# Side-chain replacements in a nanobody against holo-[acyl-carrier-protein] synthase

A phenylalanine on a loop is the most distinctive residue of this site on holo-[acyl-carrier-protein] synthase. It shares the surface with helices bearing leucines, another phenylalanine and several arginines, so a binder meets both hydrophobic and charged groups. Every structure and effect described here is a prediction, and none comes from a binding measurement.

Target sequence: MSVGIGLDLLDIDRLERALERRPHLAGRLFTDGEQAYAARRARPGQHLAARFCAKEAVTKALALDVFRPLEIEVRGGGSAEVGIMLSGEAARIAAERHLDVRVSLTHTPTTAGAVAIAHEVPAG

Starting nanobody sequence: QVQLQESGGGLVQAGGSLRLSCTTSGFTDEILAVSWFRQAPGEEREFVGAIWVLSDNTYYADSVKGRFTISRDNAKNTFYLQMNSLKTEDTAVYYCAASVETVINPRRPGSYDYWGQGTQVTVSS

The two are predicted to dock like this:
Amino acid sequence: MSVGIGLDLLDIDRLERALERRPHLAGRLFTDGEQAYAARRARPGQHLAARFCAKEAVTKALALDVFRPLEIEVRGGGSAEVGIMLSGEAARIAAERHLDVRVSLTHTPTTAGAVAIAHEVPAG
Amino acid sequence: QVQLQESGGGLVQAGGSLRLSCTTSGFTDEILAVSWFRQAPGEEREFVGAIWVLSDNTYYADSVKGRFTISRDNAKNTFYLQMNSLKTEDTAVYYCAASVETVINPRRPGSYDYWGQGTQVTVSS
């Protein structure tokens, strides 16, 4: 069985500083749903950083040549199971290759991380 | 004023190494990507490699993978291209480029709004 793997880590403070400096950056990196989820948490930037890592990890697992963060949406969190919703070009490529993607997200007080696995789904 | 300044180019024998530097200044927006391109006489500008600043993830052209490494100095606004096992076909003017945008094709020069003036690398046989 073919498996693609991606891993990414990010200093949470680095993302937080970038978002503070650029008021519209969050909307360029995160969907409305992701932003709404993070806004309900005690430290929104921690959750956004983990979601950024997930987008990078998925990009690596699918071997995409272009980073398209709005096409790779993290759904769920907290007590809900975390998953990936693909759209646009990312979804088209995954469908062509018969790949499904799963992720796991984590963080420490200073660092966010994510791992992604792209695996073949049954043909047809 | 936004500036990118390359340095470290020069003449080197085949099999040798050079390290190029790209010093950035004057940016008011967060730099999100830095890339290196090269251009030999009579050719189109060719992608060499890129680094995503937030994650430090790097990407390389197949022709340089395993020989070139992009890094940055966390304490400075400086990005490096370490070039090892140099070949005569690596001879070119090397440019650094920067983007403050998030959705780019790192392999296309048109994805970058900010460019340095270039530094010559010449690899002799």

Residues are numbered sequentially along each chain, not by an antibody scheme, and CDR1, CDR2 and CDR3 are the nanobody's binding loops. Each variant is made from and compared with the reference, the best design so far.

## N57→R

In CDR2, the binder's N57 hydrogen-bonds to the target's D8, E56 and K60 and rests against K60. What happens when arginine takes its place?

The variant scores below the reference, and its pose is uncertain. Arginine might suit the two acids, but it is probably too long for this polar cluster and would bring a positive charge near K60.

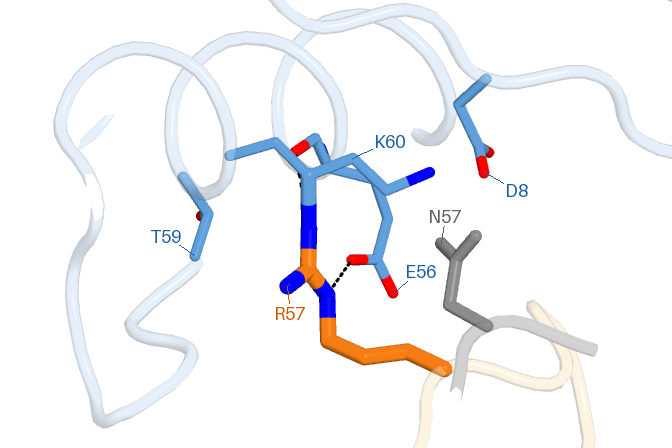
N57→R is shown with target D8, E56, T59 and K60, the old side chain in gray, the new one in orange and the target's residues in blue. These views use one predicted model apiece and draw its polar contacts as dashes; the text counts only contacts that most of the models share.

## I104→E

The binder's I104, in CDR3, only grazes the target's V66 and F67. How does glutamate fare here?

Computed binding goes down sharply. No reliable pose emerges, but a plausible reason is the cost of holding a charge beside two hydrophobic side chains.

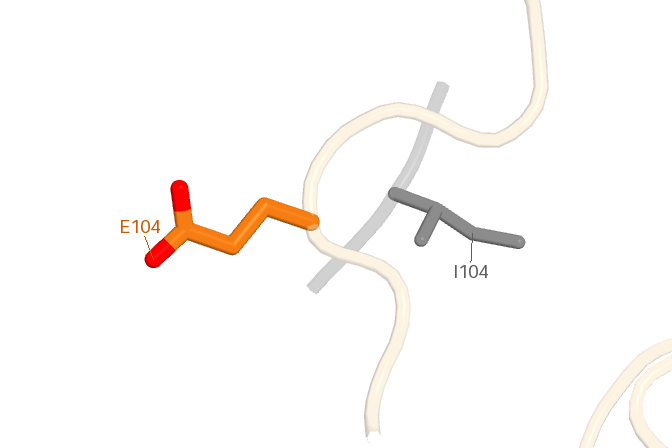
I104→E is shown with no target residue close enough to be drawn.

## N57→Q

Glutamine keeps the amide with which the binder's N57 reaches target D8, E56 and K60, and adds one carbon. What does that length do?

The replacement is predicted to be deleterious, and the binder cannot be placed with confidence. Since arginine also loses, the hydrogen-bond network seems to need the short reach of asparagine.

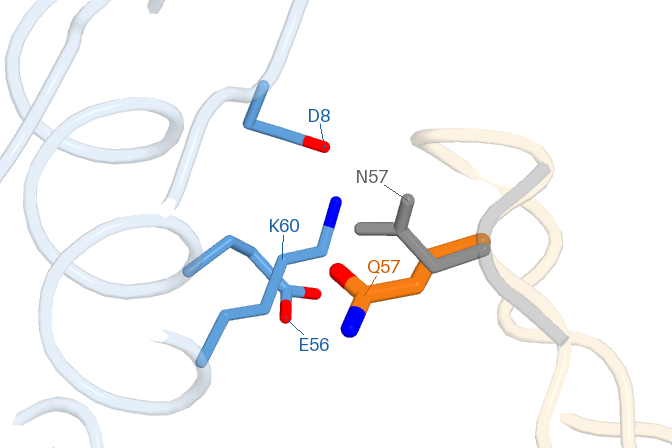
N57→Q appears beside target D8, E56 and K60.

## V103→L

In CDR3, the binder's V103 makes slight contact with the target's F67 and P69. How does leucine compare?

This variant scores far below the reference and has no dependable pose. Leucine is larger and branches farther from the backbone, which may disturb the shape of CDR3, although the contacts alone do not explain the loss.

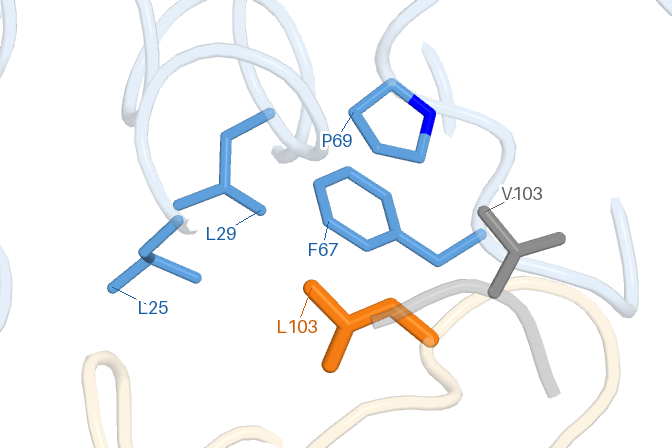
V103→L is drawn with target L25, L29, F67 and P69.

## E30→D

The binder's E30, in CDR1, lies against the target's A18 and forms a salt bridge with R21. What follows from putting the same charge on the shorter aspartate?

Computed binding goes down. The pose is too uncertain to read, but aspartate may struggle to reach R21 from the same backbone position.

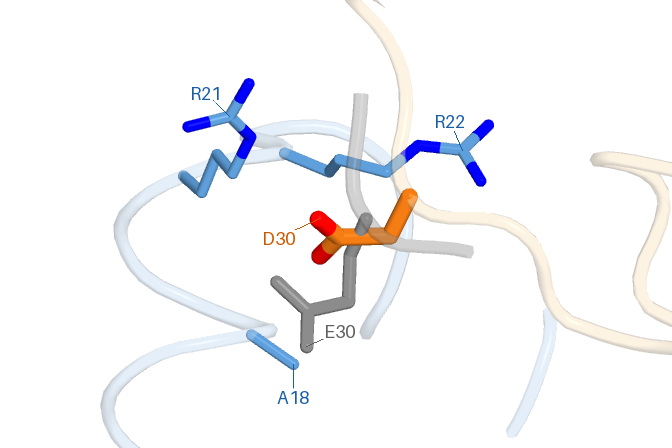
E30→D is shown near target A18, R21 and R22.

## I104→V

Valine trims one carbon from the binder's I104, which brushes target V66 and F67. Where does this variant rank?

It scores below the reference, again without a trustworthy pose. The loss is smaller than with glutamate, suggesting that both hydrophobic character and size matter here. The starting design is still the reference.

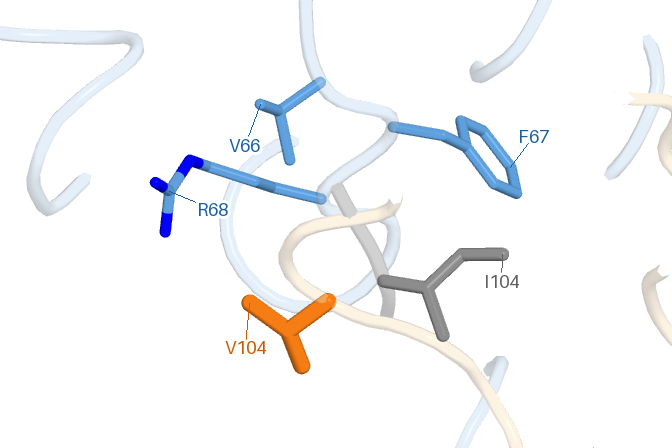
I104→V appears with target V66, F67 and R68.

## L32→F

In CDR1, the binder's L32 only just reaches the target's R22 and L25. What is the effect of phenylalanine?

Computed binding goes up sharply, and this variant becomes the reference. F32 sits against the target's L29, F52 and F67, so the ring probably fills a hydrophobic hollow that leucine leaves open.

The surrounding interface adjusts. Binder W52 gains contact with target E56, and binder L54 with target L15, while the backbone hydrogen bond of binder V100 moves from target R22 to R28. Binder V53 loses its backbone hydrogen bond to target R14, and binder N57 no longer rests against target K60.

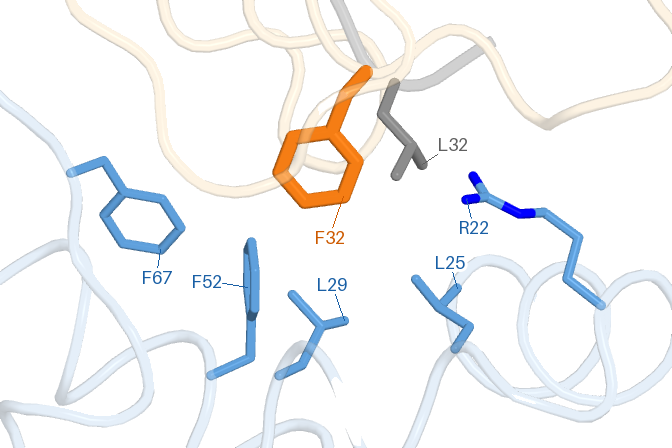
L32→F is shown among target R22, L25, L29, F52 and F67.

## E30→D alongside F32

With F32 in place, the binder's E30 still forms a salt bridge with target R21. How does aspartate fare in this setting?

The replacement is predicted to be strongly deleterious. D30 keeps the salt bridge, and it also leans on target R22 and makes a backbone hydrogen bond to it. However, binder W52 loses its contact with target E56, and binder V100 and T102 lose theirs with target R28. The shorter side chain may hold R21 only by shifting the binder, which would fit both aspartate results.

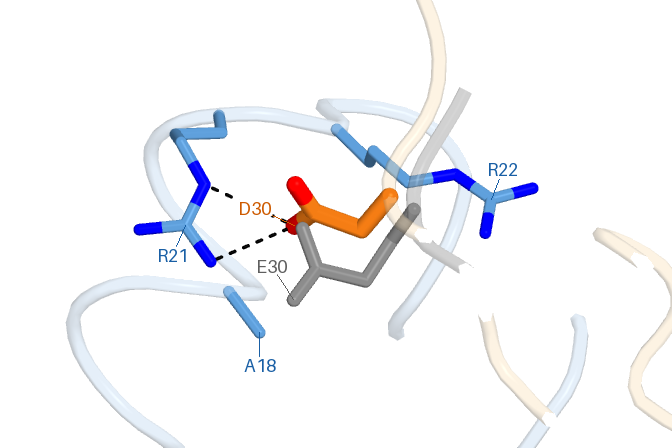
E30→D is drawn beside target A18, R21 and R22.

## E101→W

The binder's E101, in CDR3, forms a salt bridge with target R28 in the starting design but only skims it in the reference. What does tryptophan do here?

The variant scores far below the reference, with no well-defined pose. The bulky indole ring probably lacks room beside R28.

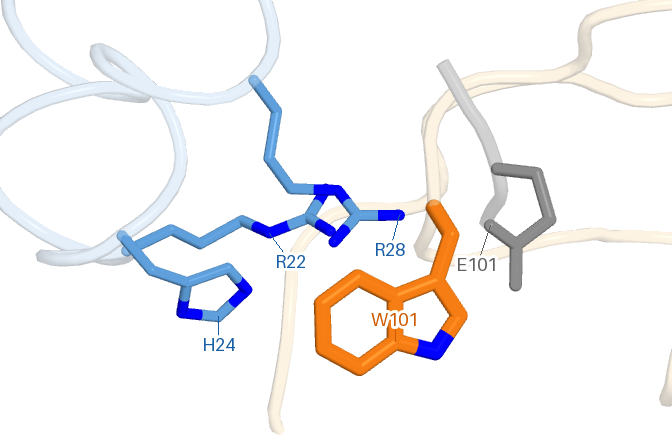
E101→W appears with target R22, H24 and R28.

## L54→V

In CDR2, the binder's L54 nestles against target R14, L15 and F52, and its backbone hydrogen-bonds to R14. What happens with the smaller valine?

The replacement is predicted to be neutral, and L54 stays. V54 keeps the contacts with L15 and F52 but gives up those with R14, while binder Y59 takes over from S55 in hydrogen-bonding to target E56. The retained hydrophobic contacts may be what this position mainly needs.

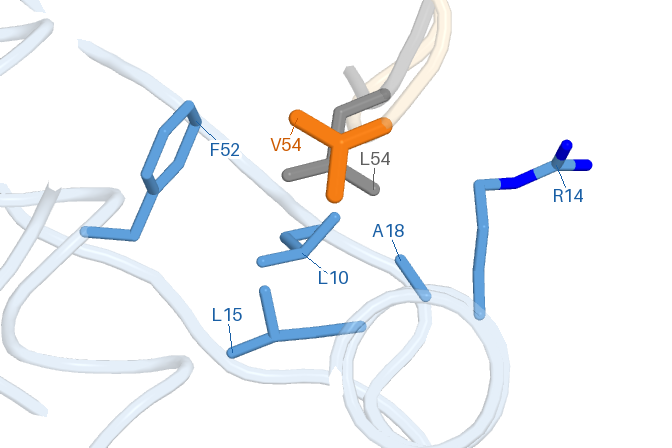
L54→V is shown with target L10, R14, L15, A18 and F52.

## E101→Q

Glutamine has about the shape of the binder's E101, which lightly touches target R28, but carries no charge. How does it compare?

It scores above the reference, and Q101 is carried forward. Its contact with R28 remains slight, and elsewhere binder V53 regains its backbone hydrogen bond to target R14. A small change in how the binder sits may contribute, but the local contacts do not explain the gain.

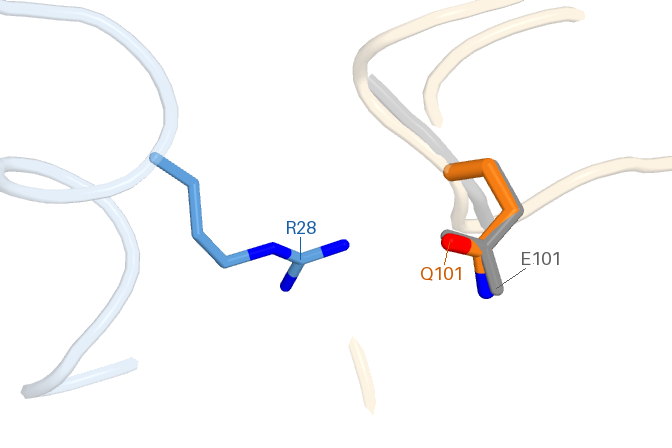
E101→Q is drawn next to target R28.

## W52→M

The binder's W52, in CDR2, lies against the target's F67. What comes of exchanging its rigid ring for methionine?

Computed binding goes up, and M52 joins F32 and Q101 in the reference. Methionine makes only glancing contact with target E56 and F67, so added contact does not account for the result. A slimmer, flexible side chain may be easier to fit near F67, which binder F32 also touches.

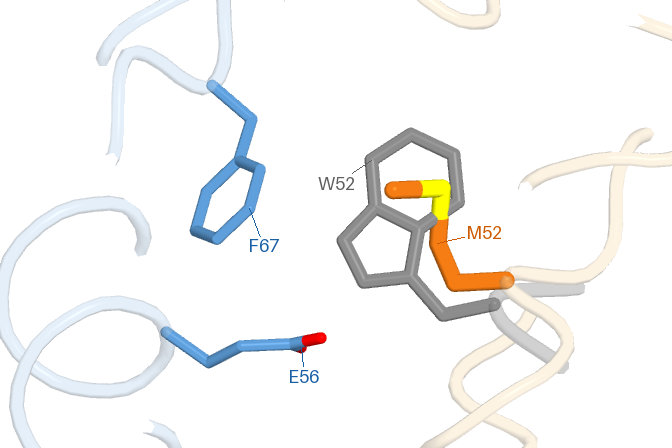
W52→M appears beside target E56 and F67.

## T28→E

In CDR1, the backbone of the binder's T28 hydrogen-bonds to target R22. What does a glutamate here do?

Computed binding is essentially unchanged, so T28 stays. E28 makes no lasting contact with the target. Binder D29 gains packing and a salt bridge with target R21, plus a backbone hydrogen bond to R22, while binder E30 lets go of target A18 and R21. These exchanges appear to cancel.

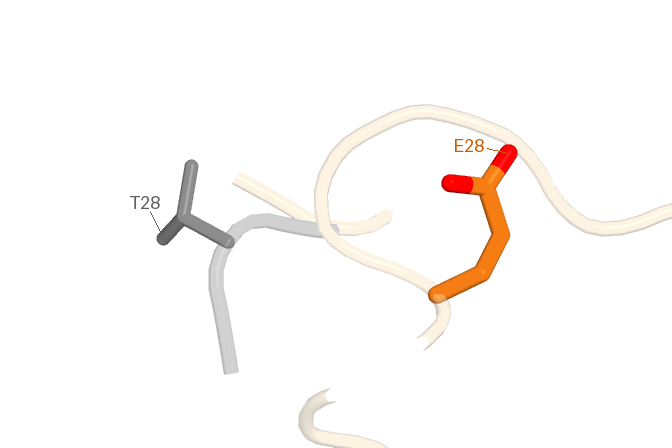
T28→E is shown with the old binder laid onto the new pose and no target residue near enough to be drawn.

## R108→K

The binder's R108, in CDR3, has no persistent contact with the target. How does lysine fare in its place?

The variant scores about level with the reference, which keeps R108. Lysine likewise finds no regular partner on the target and preserves the charge, so the interface presumably changes little.

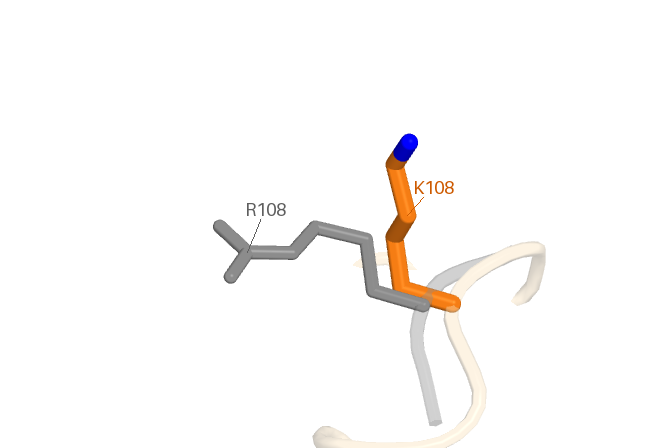
R108→K is shown with no target residue within drawing distance.

## N105→V

In CDR3, the binder's N105 rests on the target's D65 and V66. What is the effect of a hydrophobic valine?

Computed binding goes down steeply. V105 keeps the contact with V66 but not with D65, and binder L54 loses its contact with target L15. A polar amide is probably a better neighbor for the charged D65, and valine's branching may also strain the loop.

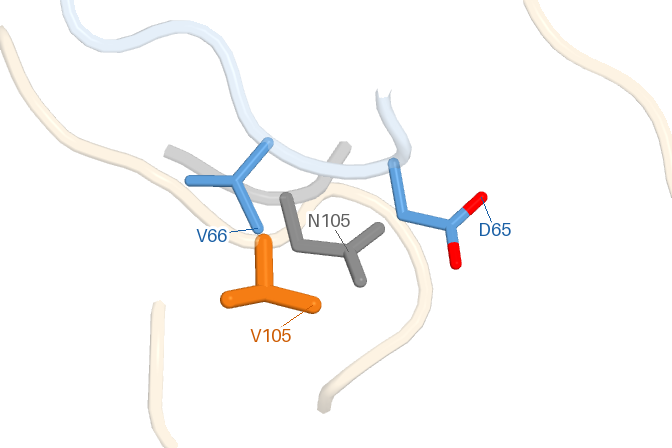
N105→V is drawn with target D65 and V66.

## V103→I

The binder's V103 now brushes target V66, F67, R68 and P69. What happens when isoleucine adds a carbon?

The replacement is predicted to be neutral, and V103 stays. I103 makes the same light contacts. Valine and isoleucine both branch at the first side-chain carbon and leucine does not, so shape may matter more than size, although the leucine variant comes from an earlier reference.

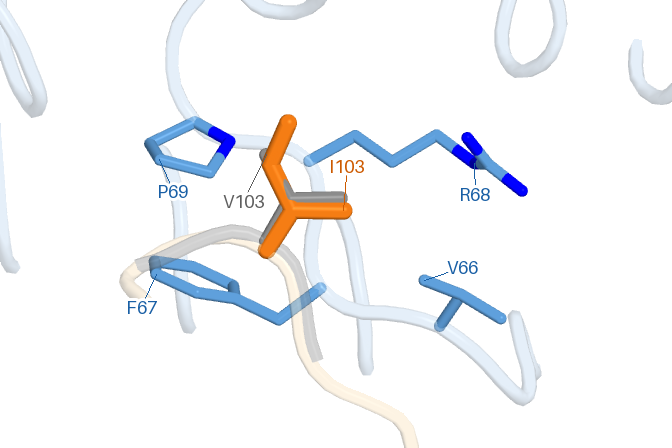
V103→I appears with target V66, F67, R68 and P69.

## Q101→D

The binder's Q101 has only marginal contact with target R28. How does the shorter, negatively charged aspartate compare?

Computed binding holds about steady, and the reference keeps Q101. D101 touches R28 just as lightly. Because an acid can match glutamine, loss of charge alone is unlikely to explain glutamine's advantage over glutamate.

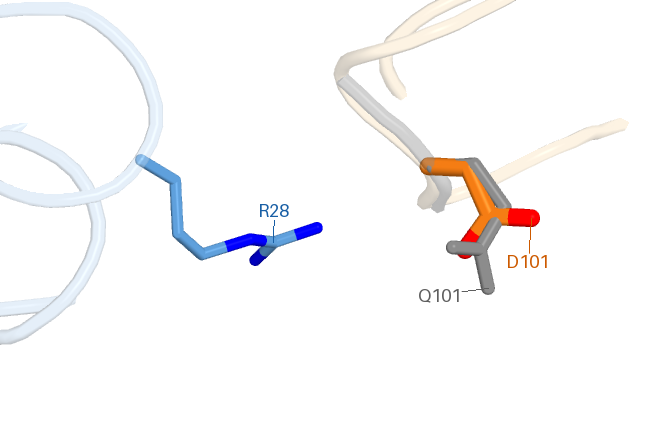
Q101→D is shown next to target R28.

## L32→F, W52→M and E101→Q together

The best design carries these three replacements. It scores far above the starting design, and its interface is predicted with confidence.

Final nanobody sequence: QVQLQESGGGLVQAGGSLRLSCTTSGFTDEIFAVSWFRQAPGEEREFVGAIMVLSDNTYYADSVKGRFTISRDNAKNTFYLQMNSLKTEDTAVYYCAASVQTVINPRRPGSYDYWGQGTQVTVSS

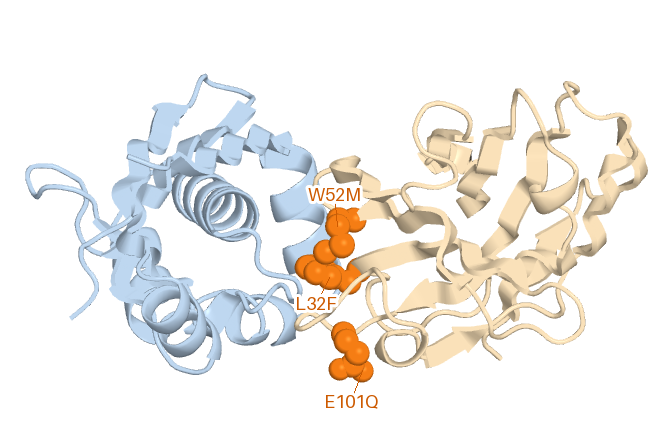
The whole final complex is shown with the target in pale blue, the binder in pale orange and the side chains that differ from the start as orange spheres.

## What this target wants from a binder

The predictions favor, above all, phenylalanine at binder position 32, against the hydrophobic patch formed by target L29, F52 and F67. Near it, they prefer methionine to tryptophan at position 52 and accept either leucine or valine at position 54, facing target L15 and F52.

At the polar contacts, the predictions favor particular side-chain lengths: glutamate at binder position 30 for target R21, and asparagine at position 57 for target D8, E56 and K60. The modelled interface also pairs binder D29, S55 and D56 with target R28, E56 and R14 respectively, though no variant tests those positions.

In CDR3, the favored residues are valine or isoleucine at 103, isoleucine at 104 and asparagine at 105, all along the target loop that carries F67. The backbone of binder I104 hydrogen-bonds to that of F67, while binder V100 and T102 hold target R28. Glutamine or aspartate suits binder position 101.

The predictions argue against shortening binder position 30, lengthening 57, trimming or charging 104, and placing tryptophan at 101, leucine at 103 or valine at 105. Several of the largest predicted losses come at CDR3 residues that hardly touch the target, so light contact is a poor sign that a position is free to change.